Designing a minibinder for a Microscilla response regulator receiver domain

The target is a response regulator receiver domain protein from Microscilla: MATGEILLIEDNEDDVLLTKRALRKHHIKSKVVVACNGKEGLDYLLGKNGKQKLSPMLTLLDLNLPIMGGLDVLEALQRYEQPINCPIIVLTTSDNEEDIASCYRLGAHSYVQKPMDLTQFMELIRYLAIYWLALNKPYPVVEGGAPDI

The starting design is a minibinder of 76 residues: SRQEELEERMDEIEREIDELVPSPEEPVDKARLLEIVKEQLATFAELLSAIGVKEIPSPGLAEFVMNMIIEKRDNQ

Backbone model:
């Protein structure tokens, strides 16, 4: 069972490290699962090819990915028999209107252009995480009424 | 200050999310809930714009969020 996780589908190692740093700096304790290409990301979301299916509270998807691009990931998810009940936020350097329109048609929930500025990037990650964590807040685990903290 | 204002806006958004879950004892007015969610999403997009980040929500985002809120109510 996976809940409260962030799936980051991103091949840029600097952006991966910056994302993790932003979450740690702001004490956001969500686990980050990294997929370095679209195929790996799709496998996590579908539970295929040896990956246990994730139900992330938030998926951050870059469009410019090796092996399987982000638009192809969205298209594959749309054809899958069971809908993925996870917010999919495209986070990419692309700002062209065709990519935006394709993401909408293919079921992405939001499109966010990656800022080039490090401070803006870290604040973006902070606010995205806070917002979606609040919407996806899991219930506390209650084990027979006995506190274990 | 501008940073203090942004933090206050985010704090208000978080509080509003907690308040959006309809009471189990009341019928859900989906049209009203959808409009409230749309306003909240617009406020969040303005917050991101204030830090220099462009967000373009999909047309279906508000309904997706509304359904998440209803699901929270139905699970508790």
């Amino acid at each position: 069972m996976a809940t409260g996780e962030i799936l980051l589908i991103e091949d840029n190692e600097d952006d991966v490290l910056l994302t993790k740093r932003a979450l740690r700096k702001h004490h956001i304790k969500s686990k980050v699962v990294v997929a370095c290409n679209g195929k790996e990301g799709l496998d996590y979301l579908l539970g295929k090819n040896g990956k246990q299916k994730l139900s992330p509270m938030l998926t951050l998807l870059d469009l410019n990915l090796p092996i399987m691009g982000g638009l192809d990931v969205l298209e594959a998810l749309q054809r899958y028999e069971q809908p993925i009940n996870c917010p999919i936020i495209v986070l990419t350097t692309s700002d062209n209107e065709e990519d935006i329109a394709s993401c909408y048609r293919l079921g992405a929930h939001s499109y966010v252009q990656k800022p080039m500025d490090l401070t803006q990037f870290m604040e973006l990650i902070r606010y995205l995480a806070i917002y979606w964590l609040a919407l996806n807040k899991p219930y506390p685990v209650v084990e027979g009424g006995a506190p274990d903290i | 200050s501008r940073q203090e204002e942004l933090e206050e806006r985010m704090d208000e958004i978080e509080r509003e999310i907690d308040e959006l879950v309809p009471s189990p004892e009341e019928p859900v007015d989906k049209a009203r809930l959808l409009e409230i969610v749309k306003e909240q999403l617009a406020t969040f997009a303005e917050l991101l714009s204030a830090i220099g980040v462009k967000e373009i929500p999909s047309p279906g985002l508000a309904e997706f969020v509304m359904n998440m809120i209803i699901e929270k109510r139905d699970n508790q």

The site includes a target helix bearing L124, Y127, Y131, W132 and L135, a strand running from S110 to Q113, and nearby loops carrying P87, H109 and Y139. The binder's first two helices lie against the target helix, its short strand pairs with the target strand, and its third helix covers the area around P87, H109 and W132.

All structures and binding outcomes here are computer predictions, not measurements. Each round makes replacements in the best design so far, called the template, and is judged against it.

Round 1. Binder Q40, in the second helix, hydrogen bonds to target Y131. Binder E55, in the strand, hydrogen bonds to target S110 and touches V112. How would you characterise binding after Q40I and E55L?

Result: Greatly impaired binding is predicted, and the template stays. Both new side chains still touch the same partners, but neither can hydrogen bond. Losing those bonds may explain the decline, though the cost cannot be assigned to either replacement.

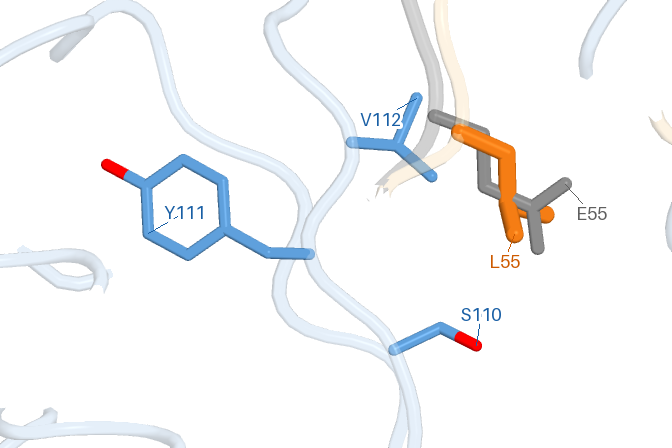
E55L beside target S110, Y111 and V112, with the old side chain gray, the new one orange and target residues blue. Here and below, any dashes link polar atoms that lie close in one sampled model; the text goes by what most predictions agree on, which may be fewer bonds.

Round 2. Binder F44, in the second helix, nestles among target Y127, L128 and Y131. Does F44L improve, impair or maintain binding?

Result: It likely maintains binding, and is not kept. Leucine reaches only Y131, while the binder's first helix trades some contacts for others, including a salt bridge from E14 to target K137. A smaller hydrophobic side chain seems adequate here.

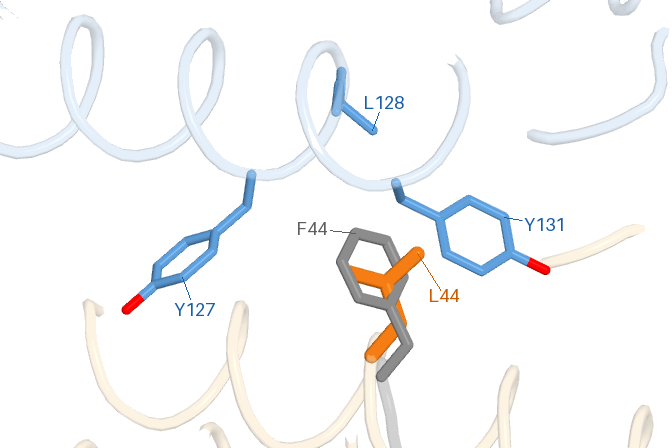
F44L with target Y127, L128 and Y131.

Round 3. Binder L41, also in the second helix, rests against target Y131, while F44 meets Y127, L128 and Y131. Should you expect L41F with F44L to boost binding?

Result: No, expect a steep decline. The pair is dropped. Both new residues touch Y131, and binder I13 loses contact with it. Since F44L alone is tolerated, suspicion falls on the bulkier F41, at least in this combination.

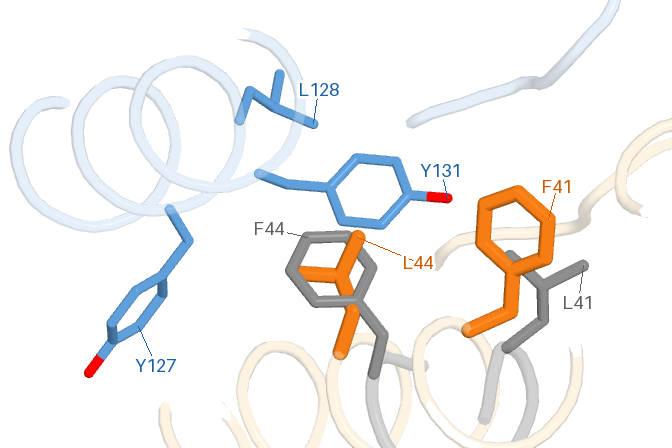
F44L and L41F with target Y127, L128 and Y131.

Round 4. Suppose L41Y alone replaces that binder leucine beside target Y131. What happens to binding?

Result: Predicted binding decreases, so leucine stays. Tyrosine still touches Y131, but contacts shift along the binder's first helix, where M10 leaves target Y127 and I130. Both aromatic replacements suggest that a ring at position 41 may disturb how the helices sit.

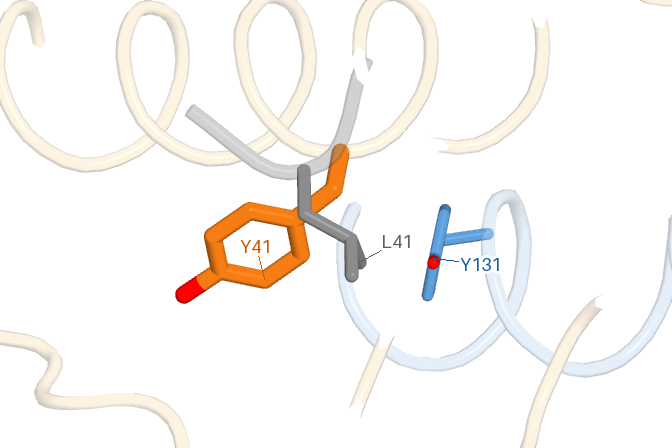
L41Y with target Y131.

Round 5. Binder L61, in the third helix, lies against target H109 and W132. How would you characterise binding after L61I?

Result: Essentially unchanged binding is predicted, and the template stands. Isoleucine keeps W132 but loses H109. Apparently a similarly sized hydrophobic residue serves about equally well.

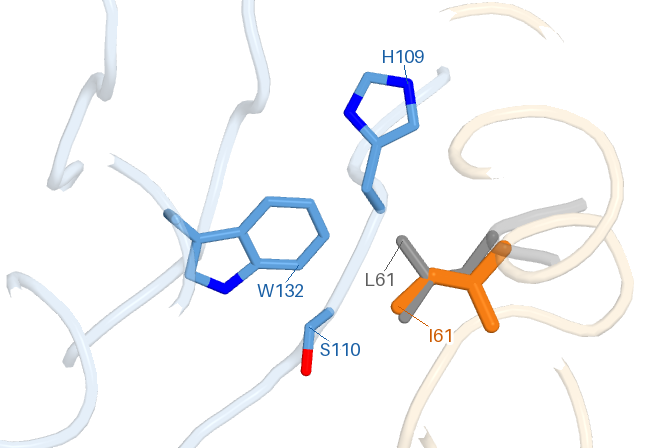
L61I with target H109, S110 and W132.

Round 6. In the binder's second helix, F44 contacts target Y127, L128 and Y131. Binder I51 touches target E123 and Y127, and its backbone hydrogen bonds to Q120. Do F44H and I51M improve, impair or maintain binding?

Result: They likely impair it severely, and are discarded. The binder cannot be placed reliably, so its new contacts are unknown. Polar histidine may suit this hydrophobic patch less well than phenylalanine or leucine, but I51M could also be responsible.

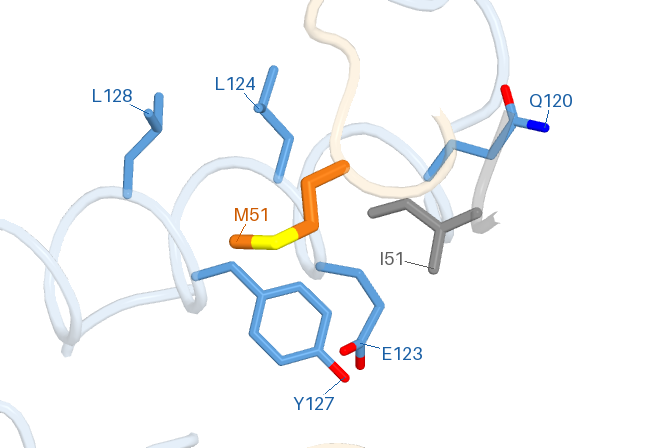
I51M, laid onto the template's pose, with target Q120, E123, L124 and Y127.

Round 7. Binder P59, in the loop after the strand, touches target Y104. Binder M68, in the third helix, meets target W132, L135 and N136. Should you expect P59I with M68Y to boost binding?

Result: No, expect little change. Neither is carried forward. Y68 touches L135 and hydrogen bonds to N136, but both it and binder L61 lose W132, and I59 finds no consistent partner. Gains and losses may cancel.

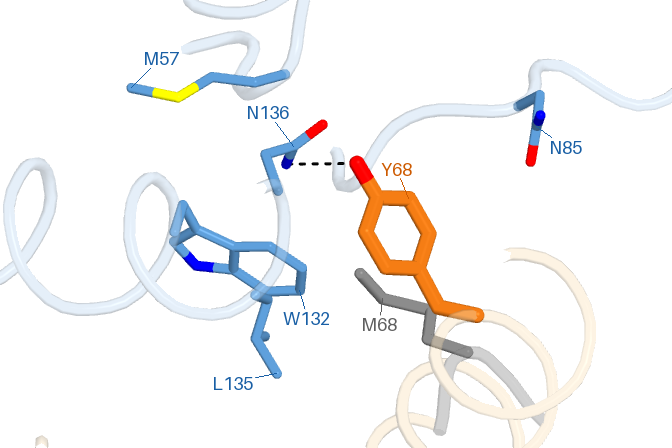
M68Y with target W132, L135 and N136.

Round 8. Binder I69, in the third helix, only grazes target L135. If you introduce I69V, what happens to binding?

Result: Predicted binding increases, and this becomes the template. Valine also just brushes L135, so the local contact does not explain the gain. Elsewhere, binder Q3 gains a hydrogen bond to target Y127, E7 settles against that ring, and R73 reaches target Y139, while M10 loses Y127 and I130. The smaller side chain may let the binder seat differently.

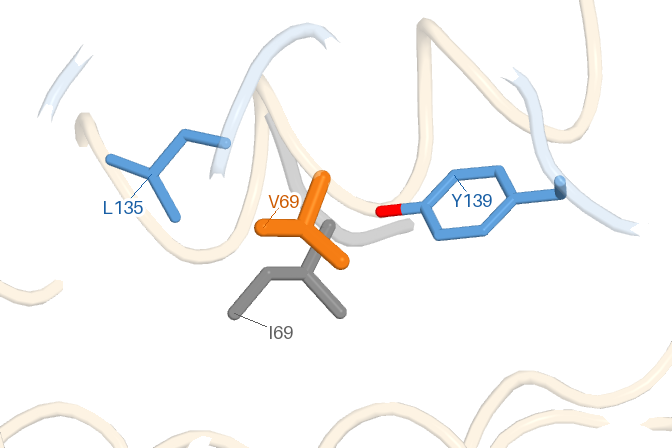
I69V with target L135 and Y139.

Round 9. Binder Q40 now both leans on target Y131 and hydrogen bonds to it. How would you characterise binding after Q40Y?

Result: Binding is predicted to be about unchanged, so glutamine stays. Tyrosine touches Y131 and L135 and hydrogen bonds to the Y131 backbone, while binder L41 loses Y131. Retaining a hydrogen bond, which isoleucine cannot do, may help make this replacement tolerable.

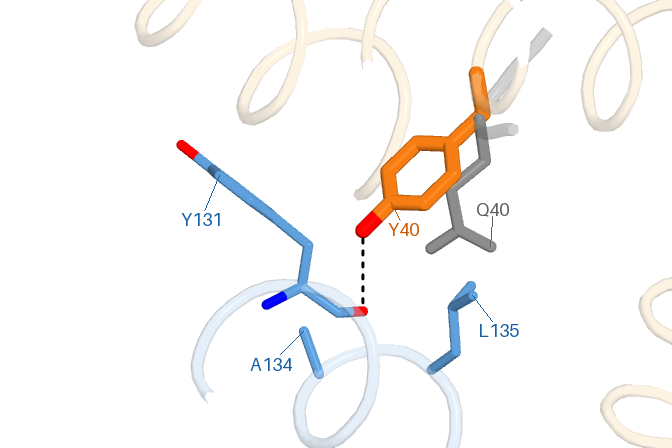
Q40Y with target Y131, A134 and L135.

Round 10. Binder E14, in the first helix, forms a salt bridge with target K137. Does E14L improve, impair or maintain binding?

Result: It likely maintains binding, and is not adopted. Leucine gives up the bridge and meets target I130. Binder M10 regains target Y127 and I130, while Q3 loses its bond to Y127. Hydrophobic contact appears to compensate for the lost polar interactions.

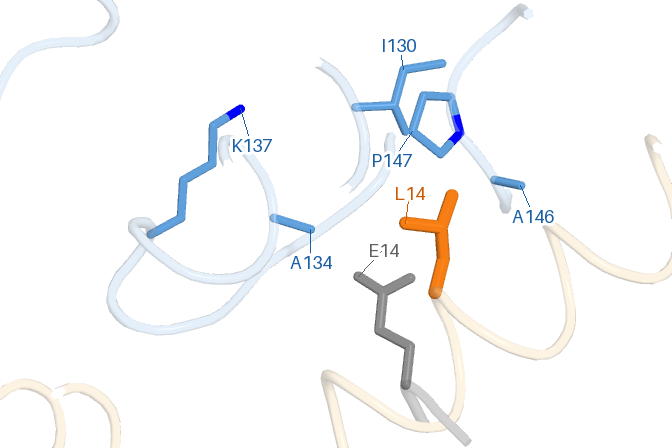
E14L with target I130, A134 and K137.

Round 11. Binder Q3, early in the first helix, hydrogen bonds to target Y127, and P22, in the following loop, skims target P140. Should you expect Q3F with P22Y to boost binding?

Result: No, expect a decline. The template is retained. F3 rests on Y127 without the hydrogen bond, Y22 hardly reaches target Y139, and binder R73 loses Y139. Either the missing bond or the loss of proline's rigidity could contribute.

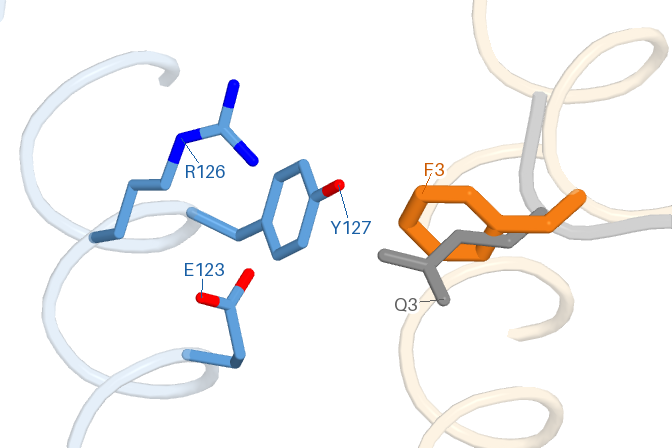
Q3F with target E123, R126 and Y127.

Round 12. In the binder's third helix, L61 touches target H109 and W132, and M68 touches W132 and L135. If you introduce L61F and M68Y, what happens to binding?

Result: Predicted binding increases, and both join V69 in the template. F61 keeps its partners and adds target I89 and S110. Y68 keeps its own, adds P87 and hydrogen bonds to N136. The broader rings probably cover this surface more fully, outweighing losses elsewhere, such as binder V65 leaving W132. Neither replacement is tested alone, so the credit belongs to the pair.

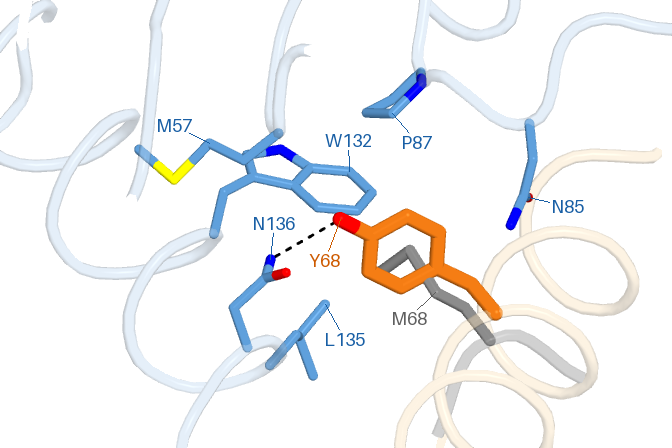
M68Y with target P87, W132, L135 and N136.

Round 13. Binder L47, in the second helix, sits against target Y127. Binder F64, in the third, spans target C86, P87 and H109. How would you characterise binding after L47F and F64L?

Result: Greatly impaired binding is predicted, and both are dropped. L64 retains only H109. F47 still meets Y127, but binder E7 loses its salt bridge to target R126 and its hydrogen bond to Y127. Reduced coverage at 64 and crowding at 47 are both plausible causes.

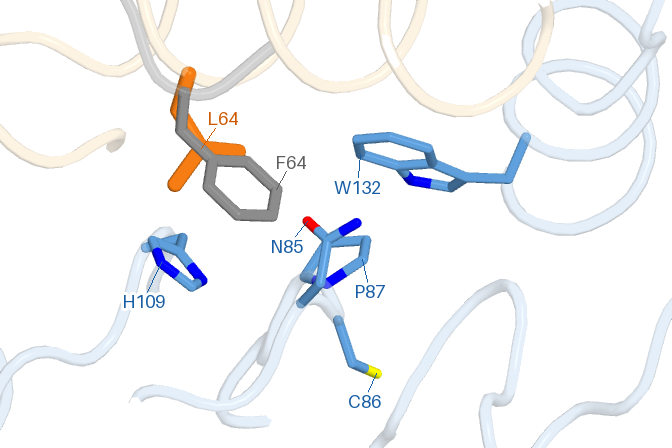
F64L with target C86, P87 and H109.

Round 14. Binder V53, in the loop before the strand, tucks against target P115 and L124. Binder E71, in the third helix, hydrogen bonds to target N85. Do V53R and E71M improve, impair or maintain binding?

Result: They likely impair it badly, so the template stays. R53 leaves its hydrophobic partners and bonds to the target Q113 backbone, while M71 merely touches N85. Backbone hydrogen bonds from binder I51 to Q120 and K54 to Q113 disappear. A long, charged residue at 53 may unsettle the approach to the strand, although its effect is not isolated.

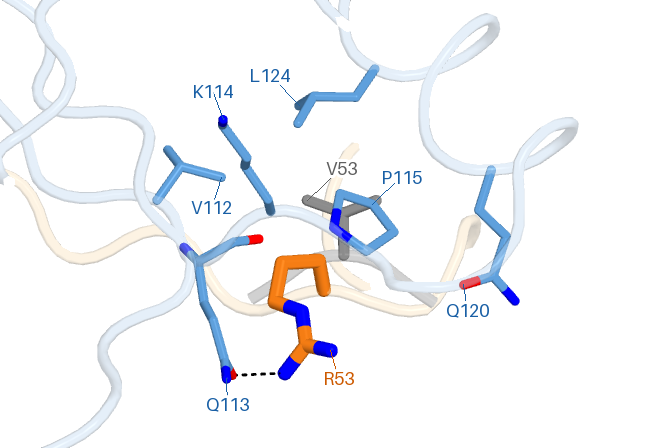
V53R with target Q113, P115, Q120 and L124.

Round 15. E71R reverses the charge of the binder residue bonded to target N85. Should you expect it to boost binding?

Result: No, expect no real change. Glutamate is retained. Arginine lies against N85 and hydrogen bonds to its backbone, and binder F64 also reaches N85. With a neutral partner, the sign of the charge seems to matter little.

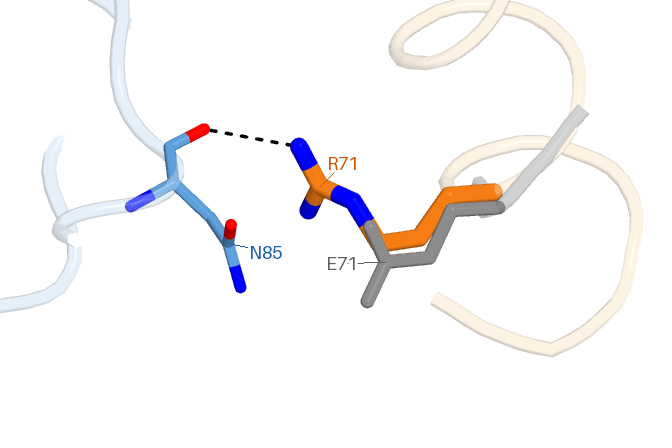
E71R with target N85.

Round 16. Binder loop residue P22 lightly brushes target Y139 and P140, and strand residue P57 has only marginal contact with target Y104, H109 and S110. If you introduce P22K and P57E, what happens to binding?

Result: Predicted binding stays put, as does the template. K22 has no lasting target contact, and E57 remains at the fringe. These peripheral positions probably accept charge because they are exposed to water.

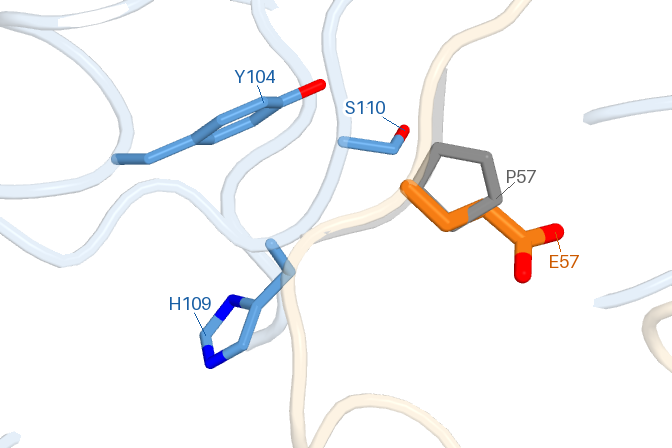
P57E with target Y104, H109 and S110.

Round 17. Binder I56, in the strand, touches target Y104, and its backbone hydrogen bonds to Y104 and to the Y111 backbone. How would you characterise binding after I56W?

Result: Severely impaired binding is predicted, so isoleucine stays. Tryptophan loses those interactions, instead bonding to target S110 and touching V112. Binder I51 also loses its backbone bond to target Q120. The large ring probably cannot fit without pulling the strand out of its pairing.

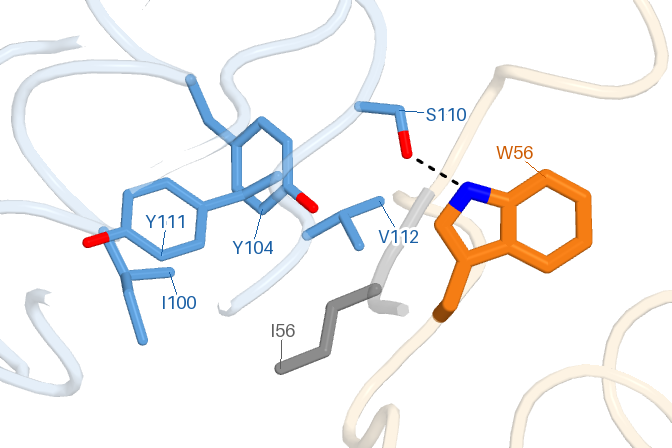
I56W with target Y104, S110, Y111 and V112.

Round 18. Binder L47 rests on target Y127, and binder E71 hydrogen bonds to target N85. Do L47Q and E71P improve, impair or maintain binding?

Result: They likely impair it greatly, and neither is kept. No dependable arrangement of the complex emerges, so contacts offer no explanation. Glutamine puts a polar group in a hydrophobic contact, and proline tends to break a helix. Either could do the damage.

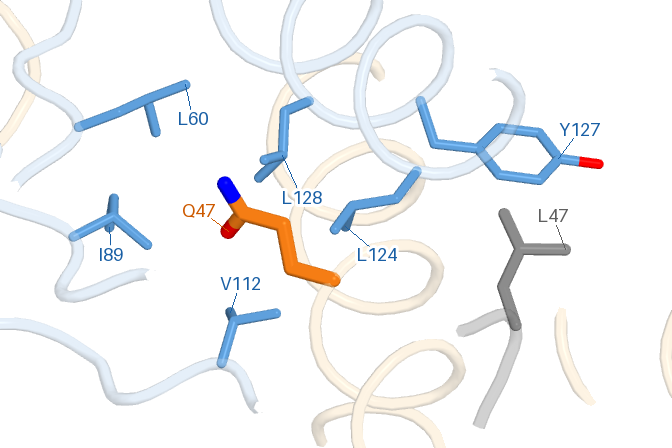
L47Q, laid onto the template's pose, with target L124, Y127 and L128.

Round 19. The ring of binder F64 covers target C86, P87 and H109. Should you expect F64L alone to boost binding?

Result: No, expect a large decline. Phenylalanine stays. Leucine keeps P87 and H109 but misses C86, while binder F61 loses target I89 and Q40 loses Y131. The ring's breadth seems to help seat the binder. This replacement could by itself account for the decline in round 13, leaving the effect of L47F unresolved.

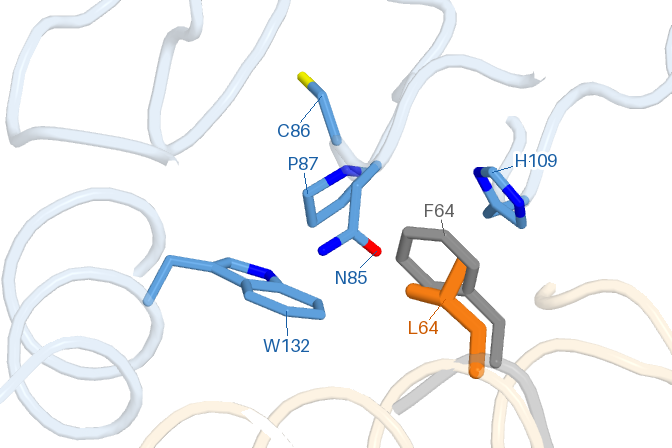
F64L with target N85, C86, P87, H109 and W132.

The best design carries L61F, M68Y and I69V, and is predicted to bind far better than the start: SRQEELEERMDEIEREIDELVPSPEEPVDKARLLEIVKEQLATFAELLSAIGVKEIPSPGFAEFVMNYVIEKRDNQ

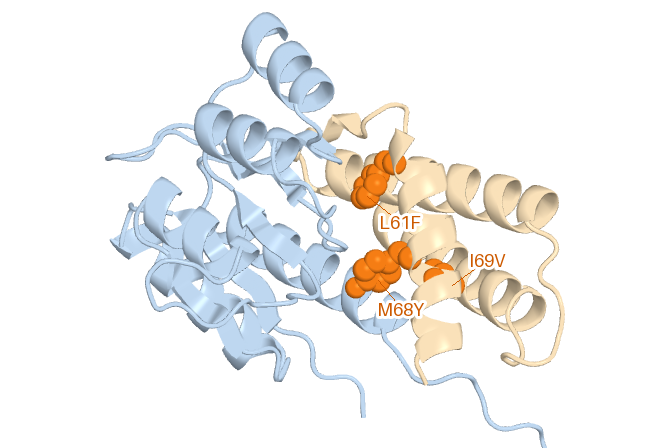
The whole final complex, with the target pale blue, the binder pale orange and side chains that differ from the start as orange spheres.

What does this target want from a binder? In the binder's third helix, the predictions favor aromatic side chains: F64 over target C86, P87 and H109, and the F61 and Y68 pair around W132, with Y68 hydrogen bonding to N136. Beside them, valine is favored over isoleucine at 69.

Along target L124, Y127 and Y131, the favored design presents hydrophobic residues at binder positions 44, 47, 48 and 51, with leucine an acceptable alternative at 44. Position 40 accepts glutamine or tyrosine, both able to hydrogen bond. Compact hydrophobic residues at 53 and 56 appear to support backbone pairing with target Y111 and Q113, and binder E55 adds a bond to S110. Binder positions 14, 22, 57 and 71 allow some variety.

The predictions argue against a ring at 41, tryptophan at 56 and leucine at 64. Less certainly, because the evidence comes from paired replacements, they also discourage polar or charged residues at 44, 47 and 53, removing the hydrogen bonds at 3, 40 and 55, and placing proline within the third helix.